# Substitutions in a nanobody against a bacterial glycosyltransferase-like protein

The target is the glycosyltransferase subfamily 4-like N-terminal domain-containing protein from a Gammaproteobacteria bacterium.

Target sequence: MKIGQIFLDLSASSSDERFIELVAALAEQGVEQHVLVAGARLARRLADIPKVWVGPVVLTPVMAYCLMPDVDLVHVHEIRSGQAGLLLTLTRSIPFVITASRDQARQRNPISRSVFRRAARTIASNGSTPSAALAEKHRRIYAETVTAWRRGLR

Starting nanobody, numbered sequentially along the chain: QVQLVESGGGLVQAGGSLRLSCAASGRTFSRYTFGWFRQAPGKERDIVAAIGYRDGGTYYADSVKGRFTISRDNAKNTVYLQMNSLKPEDTAVYYCNAVYLSEESGILLNSWGQGTQVTVSS

Predicted complex (target, then binder):
């Protein structure tokens, strides 16, 4: 199973660390990942992880959409990258899941509403460091989502 | 929104070349991201190539990398797909796609052309 990861956040280094830990833990569980990020330092750190392909640095959701290879599912890590998820679903029939805080899920602007309506699953962010158990939970969500999508269940 | 018209399809022998054109009408051509997709009978529509609007970033499916080249001419409002070393497996209807996404306003426009048939015989 191939998972696309899109992380366009350029803010705090703690967000980068949590993302790296999730990607690494998923890779240890045998998940093949194609990763597109906006941070050049983040991209370099991810490149050392086995079973992880790191694409060119991308600064916009449209570029992330253009550069995402064929994958079974995309995991987007904020509303901005959720726009890439929308494009991938609408044009290439690739489902997406989104990690969002409660505040992000409550936003009412047109992009947020479209993203959350079209996401196959929403994963609550809780700010804690990902663990092997949390990575296993993500892997289960990915597998369930791909299975339901292929059956036409959305 | 933009209207898209593909042309340049046809019948060609294996090893041959074709150039597909996608003429776009409407405003803001330079702000659109364009893609070429193809659909063989009984199969899903697959991405072939895409070209961004700012950095000129390009994407190619592995099956066409090195053989196909996507390009755009903003002066002529046209997107091209140069297809070389054609194989029977490249036989499909080829569709032009245009996507516009304004991060400032949240406007999303997604347009498809009517498609042009490409048939590669052995």
């Amino acid at each position: 199973m191939k998972i696309g990861q899109i992380f366009l956040d350029l803010s705090a280094s703690s967000s980068d660390e949590r993302f790296i830990e999730l990607v690494a833990a998923l890779a240890e569980q045998g998940v093949e990942q194609h990763v597109l990020v906006a941070g050049a330092r983040l991209a370099r750190r991810l490149a050392d992880i086995p079973k992880v392909w790191v694409g060119p640095v991308v600064l916009t959701p449209v570029m992330a959409y253009c550069l995402m290879p064929d994958v079974d599912l995309v995991h987007v890590h904020e509303i901005r990258s959720g726009q890439a998820g929308l494009l991938l679903t609408l044009t290439r029939s690739i489902p997406f899941v989104i990690t969002a805080s409660r505040d992000q899920a409550r936003q009412r602007n047109p992009i947020s509403r479209s993203v959350f309506r079209r996401a196959a699953r929403t994963i609550a962010s809780n700010g804690s460091t990902p663990s092997a158990a949390l990575a296993e939970k993500h892997r289960r969500i990915y597998a369930e989502t791909v299975t339901a999508w292929r059956r036409g269940l959305r | 929104q933009v209207q898209l018209v593909e042309s340049g399809g046809g019948l060609v022998q294996a090893g041959g070349s074709l150039r597909l054109s996608c003429a776009a009408s409407g405003r803001t051509f330079s702000r659109y991201t364009f893609g070429w997709f193809r659909q063989a009978p009984g199969k899903e529509r697959d991405i072939v190539a895409a070209i961004g609007y700012r950095d000129g970033g390009t994407y190619y499916a592995d099956s066409v990398k090195g053989r196909f080249t996507i390009s755009r001419d903003n002066a002529k409002n046209t997107v091209y797909l140069q297809m070389n070393s054609l194989k029977p497996e490249d036989t499909a209807v080829y569709y032009c796609n245009a996507v516009y996404l304004s991060e400032e306003s949240g406007i999303l426009l997604n347009s498809w052309g009517q498609g042009t048939q490409v048939t590669v015989s052995s």

All structures and binding outcomes described here are computed predictions rather than measurements.

1. The E104G mutant shows improved predicted binding over the starting design. Binder position 104, in the CDR3 loop, has no lasting contact with the target as either glutamate or glycine, but binder L108 gains packing against target L90. Glycine's flexibility may let the loop settle more closely. This mutant becomes the baseline.

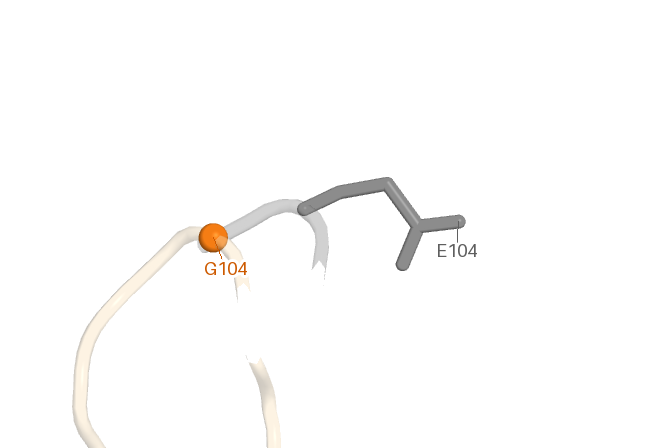
E104G, with the old side chain in gray and the new residue in orange; target residues, blue in close-ups, are too distant to appear here. The close-ups each come from a single predicted structure, whose polar contacts are dashed; the description keeps to bonds found in a majority of the models.

2. With A50K+Y59R, the nanobody is predicted to bind far less readily. In the baseline's CDR2, A50 grazes target C66 and Y59 rests against target C66 and L67. The mutant cannot be placed reliably on the target. Two long, positive side chains may suit this nonpolar patch poorly, though their effects cannot be separated. Neither is kept.

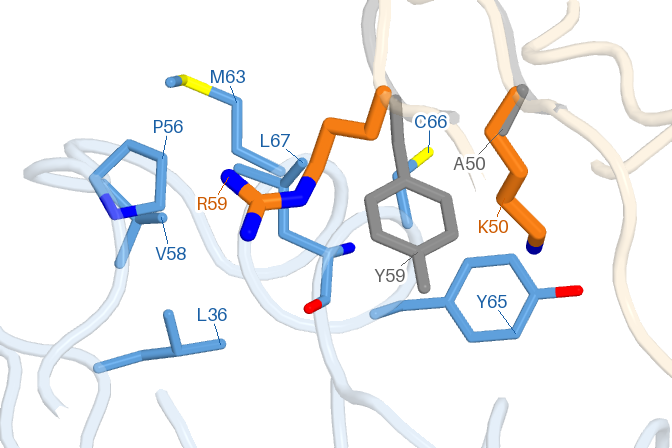
A50K+Y59R laid onto the baseline's pose, with target residues including M63, Y65, C66 and L67.

3. For T33S, modelled binding suffers greatly. Binder T33, in CDR1, lies against V62 on a target helix, and with serine no dependable binding arrangement emerges. Serine keeps the hydroxyl but lacks threonine's methyl group, which suggests that this small nonpolar surface matters beside the valine. T33 stays.

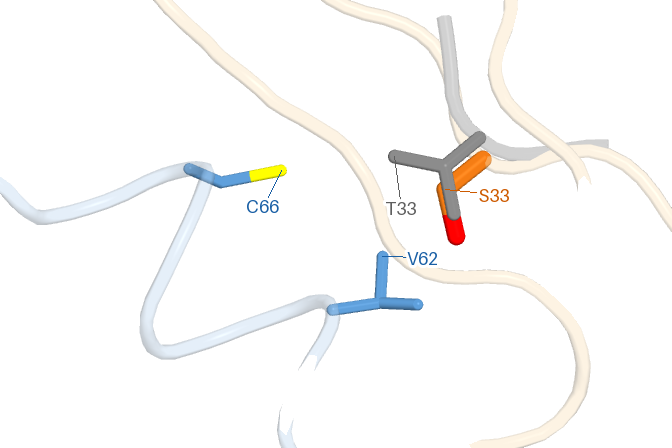
T33S with target V62 and C66.

4. When G56N is introduced, the predicted complex is weaker. Binder G56, in CDR2, only brushes target M63, and asparagine makes similarly faint contact with target T60 and M63. Meanwhile, binder framework residue F37 loses its packing against target R92. The added bulk may nudge the nanobody out of position for little return, and the substitution is dropped.

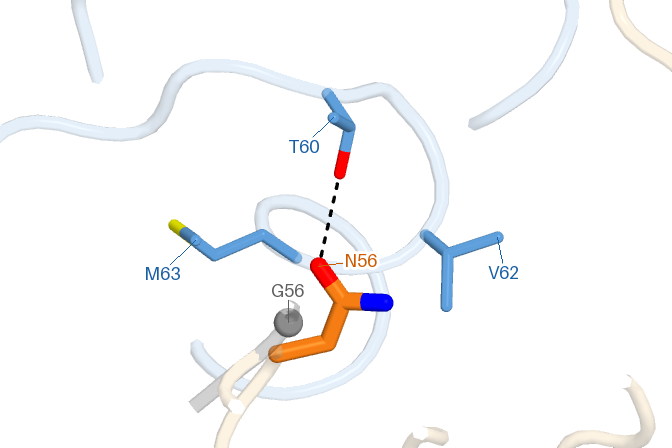
G56N with target T60, V62 and M63.

5. For N110A, the computed verdict is a large loss. Binder N110, in CDR3, makes only glancing contact with target L90 and T91, yet the alanine mutant has no reliable bound structure. Such light contacts do not explain the size of the effect; the amide may help shape the loop. The baseline is unchanged.

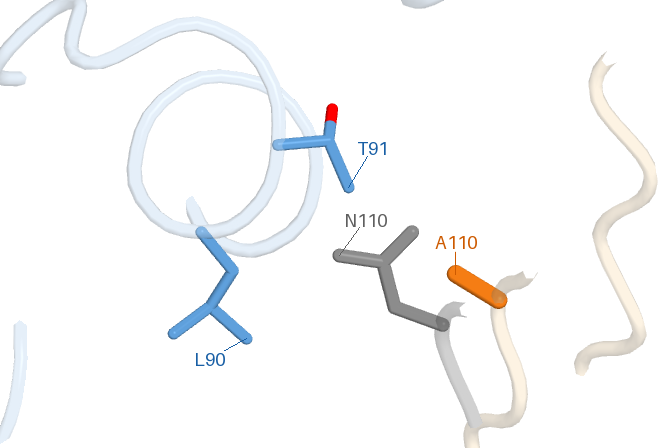
N110A with target L90 and T91.

6. The model estimates that E103I sharply diminishes binding. Binder E103, in CDR3, sits against target P61 and forms a salt bridge with target R80. Isoleucine offers nonpolar surface but cannot pair with arginine's positive charge, a likely reason why the mutant finds no convincing placement. E103 is retained.

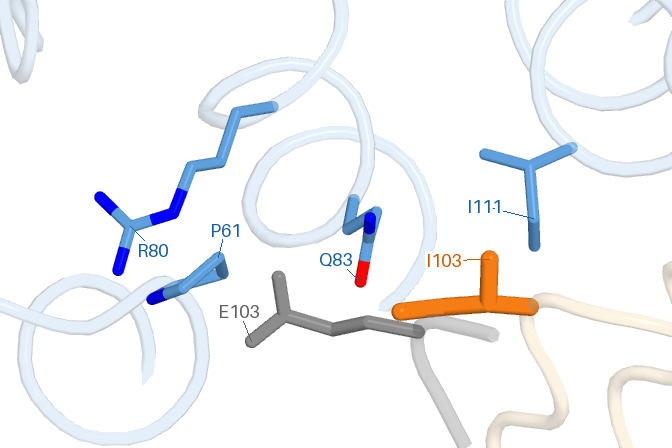
E103I with target P61, R80, Q83 and I111.

7. The L108I mutant shows reduced predicted binding. In the binder's CDR3, leucine spans target L86, L87 and L90, whereas isoleucine holds only L86. Binder E103 also loses its packing against target P61. Isoleucine branches closer to the backbone and, in this setting, seems to cover the leucine patch less well. The baseline keeps L108.

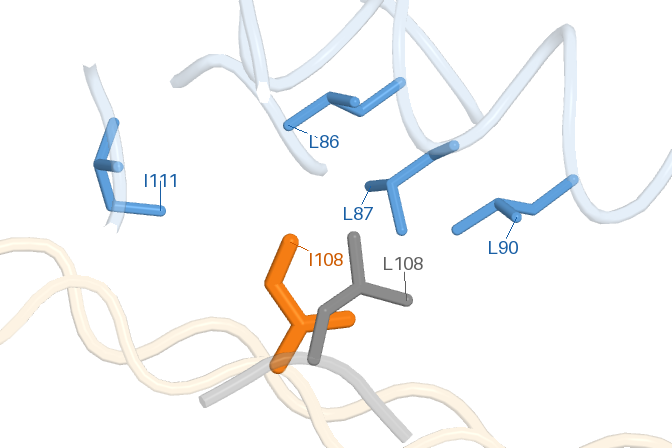
L108I with target L86, L87, L90 and I111.

8. With N110P, the nanobody is expected to bind far less readily. Asparagine lightly touches target L90 and T91, while proline leaves the binding arrangement uncertain. Proline restricts the backbone, but alanine also fares badly here, so the missing asparagine side chain is the simpler explanation. The substitution is discarded.

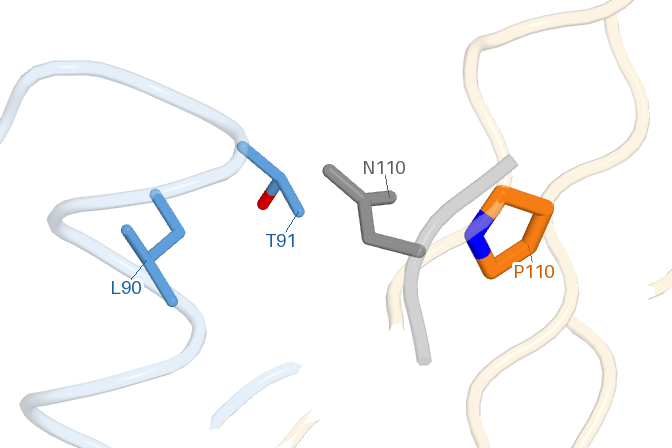
N110P with target L90 and T91.

9. For S105T, predicted binding improves. This CDR3 residue sits at the rim of the interface, skimming target P110 as serine and target I111 as threonine. Farther away, binder T33 gains packing against target C66. The benefit may be indirect, with the branched threonine steadying the loop. The baseline now carries E104G+S105T.

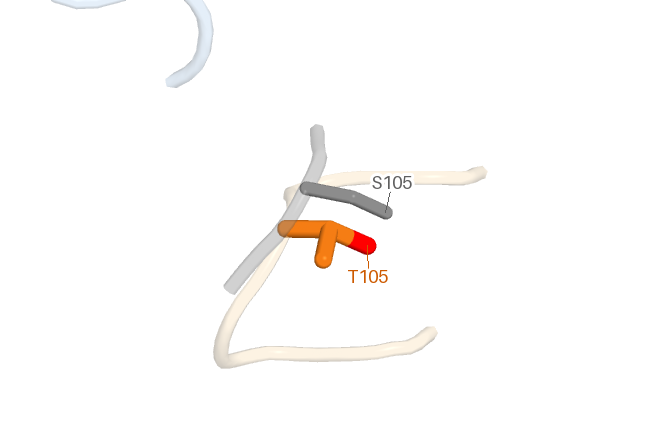
S105T, with no target residue near enough to be drawn.

10. When G52F is introduced, the modelled complex is weaker. Glycine at this CDR2 position scarcely reaches target C66, while phenylalanine covers target V62, M63 and C66. However, binder T33 loses its own contact with that cysteine. The ring suits the patch chemically but may displace its neighbour in this setting. The baseline keeps G52.

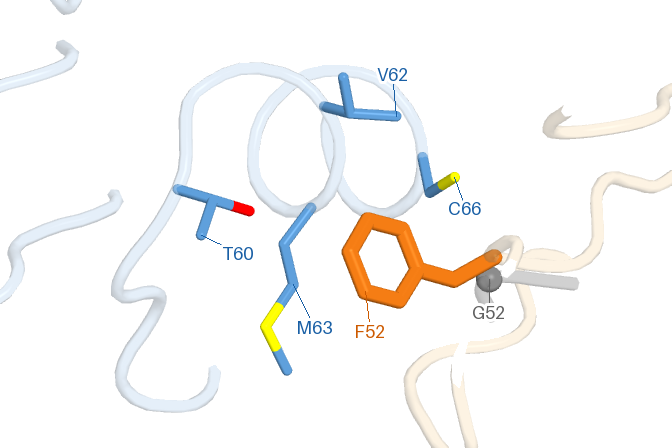
G52F with target T60, V62, M63 and C66.

11. For L109A, the predicted verdict is a heavy loss. Binder L109 has no persistent contact with the target, yet shortening it leaves no trustworthy bound structure. The interface contacts do not account for this; the leucine may support CDR3 from within the nanobody. L109 stays.

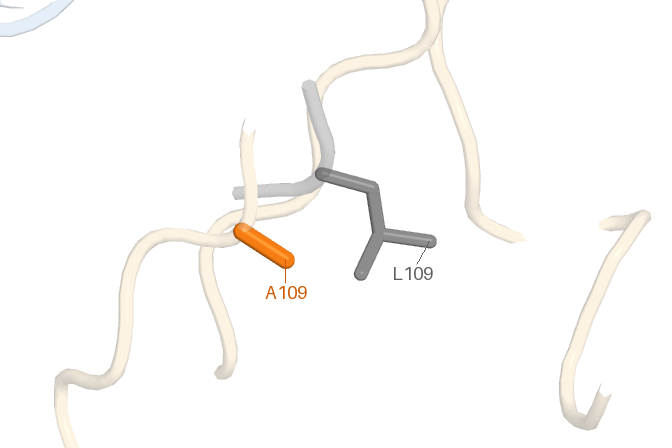
L109A, with no target residue close enough to show.

12. The model estimates that E103I+T105P greatly diminishes binding. The pair removes the glutamate that meets target P61 and R80, along with the threonine that grazes target I111, and the mutant cannot be positioned with confidence. E103I was already very damaging alone, so this says little about proline at binder position 105. Neither is carried forward.

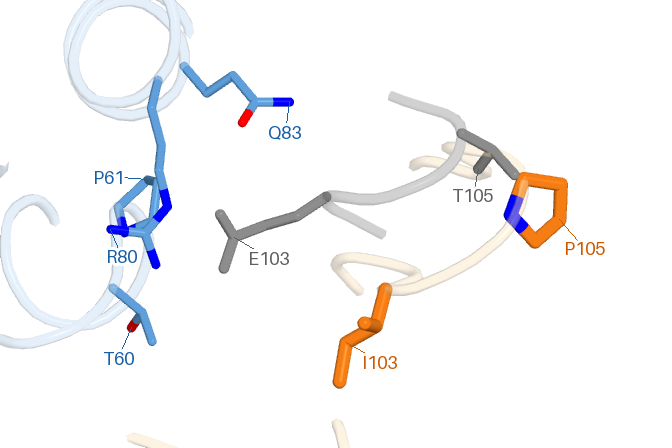
E103I+T105P laid onto the baseline's pose, with target T60, P61, R80 and Q83.

13. The G52F+L108I mutant shows greatly improved predicted binding. Binder F52 again extends a faint contact with target C66 into packing across V62, M63 and C66, but now binder T33 keeps its hold on the cysteine. Binder I108 retains target L86 and L87 while giving up L90, and binder E103 gains a backbone hydrogen bond with target Q83. Each substitution was unfavourable alone, although L108I was tested before S105T was present. Together they may seat the nanobody in a way that accommodates both, showing why single effects cannot simply be added. Both join the baseline.

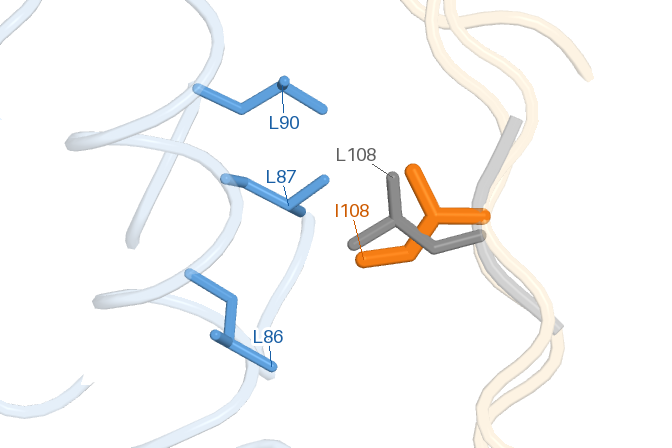
The L108I substitution of the pair, with target L86, L87 and L90.

14. With T28A+N110A, the nanobody is predicted to bind far less readily. Binder position 28, in CDR1, has no stable target contact before or after, while position 110 shifts from target L90 to T91. Binder E44 picks up target D70, and binder N97 packs against and hydrogen-bonds to target Y65. In exchange, binder T33 loses target C66, and binder F37 loses target T91 and R92. The earlier N110A result makes that substitution the likelier cause. Neither is kept.

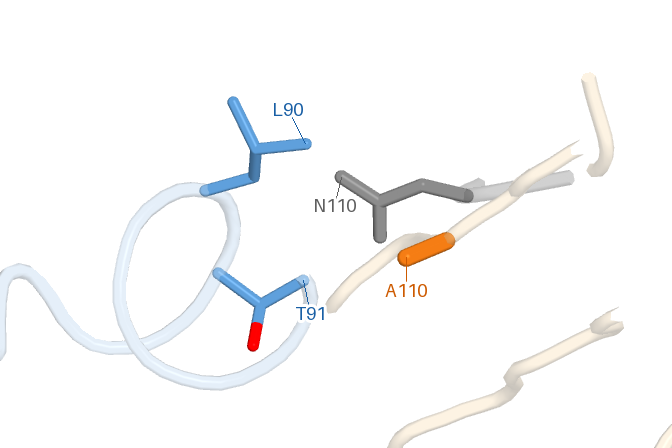
The N110A substitution of the pair, with target L90 and T91.

15. For N110S, computed binding suffers severely. Serine trades asparagine's packing against target L90 for packing and a hydrogen bond with target T91. Binder E44 and N97 again reach target D70 and Y65, while binder T33 and F37 lose the same contacts as in the previous mutant. A new hydrogen bond apparently cannot repay this wider rearrangement. N110 remains.

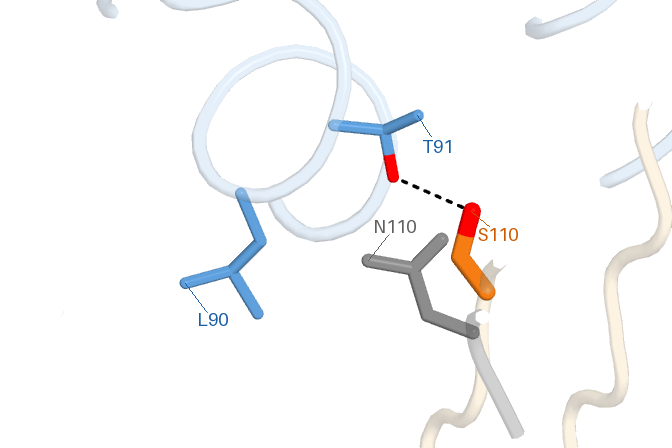
N110S with target L90 and T91.

16. When Y59F is introduced, the predicted complex is much weaker. In the current baseline, binder Y59 lies against target L67 and P69 and hydrogen-bonds to the backbone of target D70. Phenylalanine keeps only the L67 contact. Binder L101 gains target P61, but binder E103 loses its backbone hydrogen bond with target Q83. Since only a hydroxyl is removed, that group probably anchors this edge of the interface. Y59 stays.

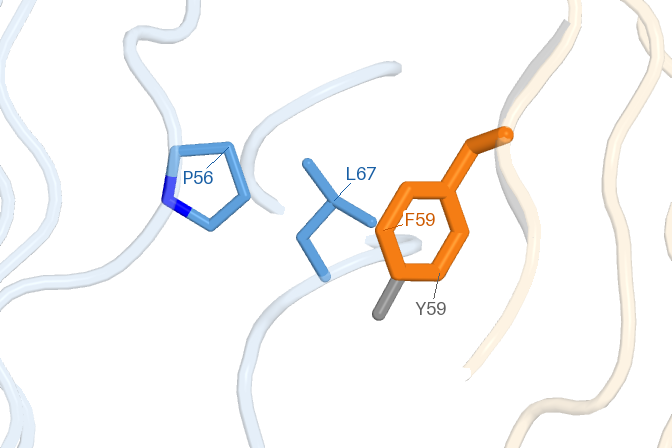
Y59F with target P56 and L67, the baseline nanobody laid onto the mutant's pose.

17. For Y59T+T105Q, the computed verdict is a loss. Binder T59 hydrogen-bonds to the backbone of target C66 in place of tyrosine's contacts with target L67, P69 and D70, and binder Q105 drops the light touch on target I111. Binder L101 gains target P61, but both it and binder I108 lose target L87, and binder E103 loses its bond to target Q83. Threonine may be too short to replace tyrosine, though neither substitution is tested alone. The baseline stands.

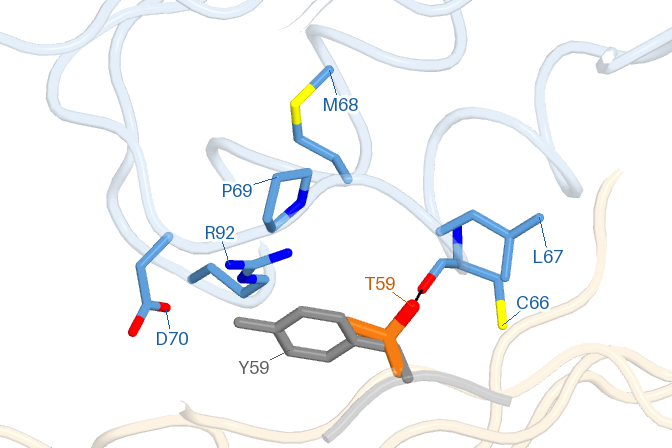
The Y59T substitution of the pair, with target residues including C66, L67, P69 and D70.

The best design overall is mutant 13, which carries G52F+E104G+S105T+L108I. It has a confidently modelled interface and is predicted to bind far better than the starting nanobody.

Final sequence: QVQLVESGGGLVQAGGSLRLSCAASGRTFSRYTFGWFRQAPGKERDIVAAIFYRDGGTYYADSVKGRFTISRDNAKNTVYLQMNSLKPEDTAVYYCNAVYLSEGTGIILNSWGQGTQVTVSS

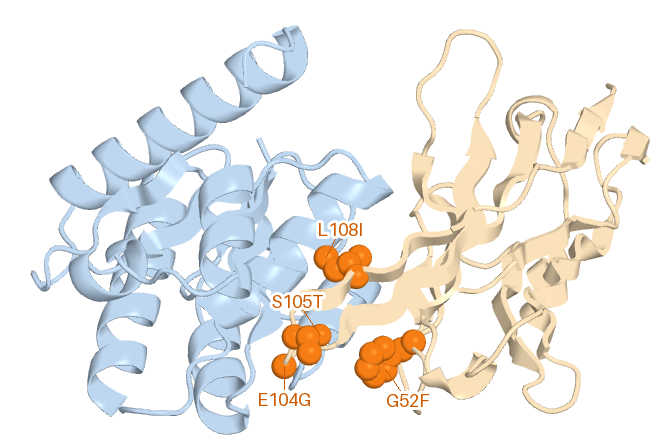
The whole final complex, with the target in pale blue, the binder in pale orange and the side chains that differ from the start as orange spheres.

The predictions favour a binder that covers two largely nonpolar helical patches on this target. On the patch formed by target V62, M63 and C66, they favour threonine at binder position 33 and an aromatic ring at 52, the latter only alongside isoleucine at 108. On the patch formed by target L86, L87 and L90, the best design places aliphatic V99, L101 and I108, together with N110. Its framework residues F37, I47 and W112 extend that coverage over target T91 and R92. These three, like binder V99 and L101, are not tested by substitution.

Around this core, the predictions favour specific polar anchors: glutamate at binder position 103 facing target R80, and tyrosine at 59 reaching the backbone of target D70. They also favour CDR3 residues that may act through loop shape, namely G104, T105, L109 and N110. The changes to avoid, by these predictions, are trimming binder T33 or L109, removing the charge of E103 or the hydroxyl of Y59, enlarging G56 to asparagine, placing positive charges at both 50 and 59, and replacing N110 with alanine, proline or serine.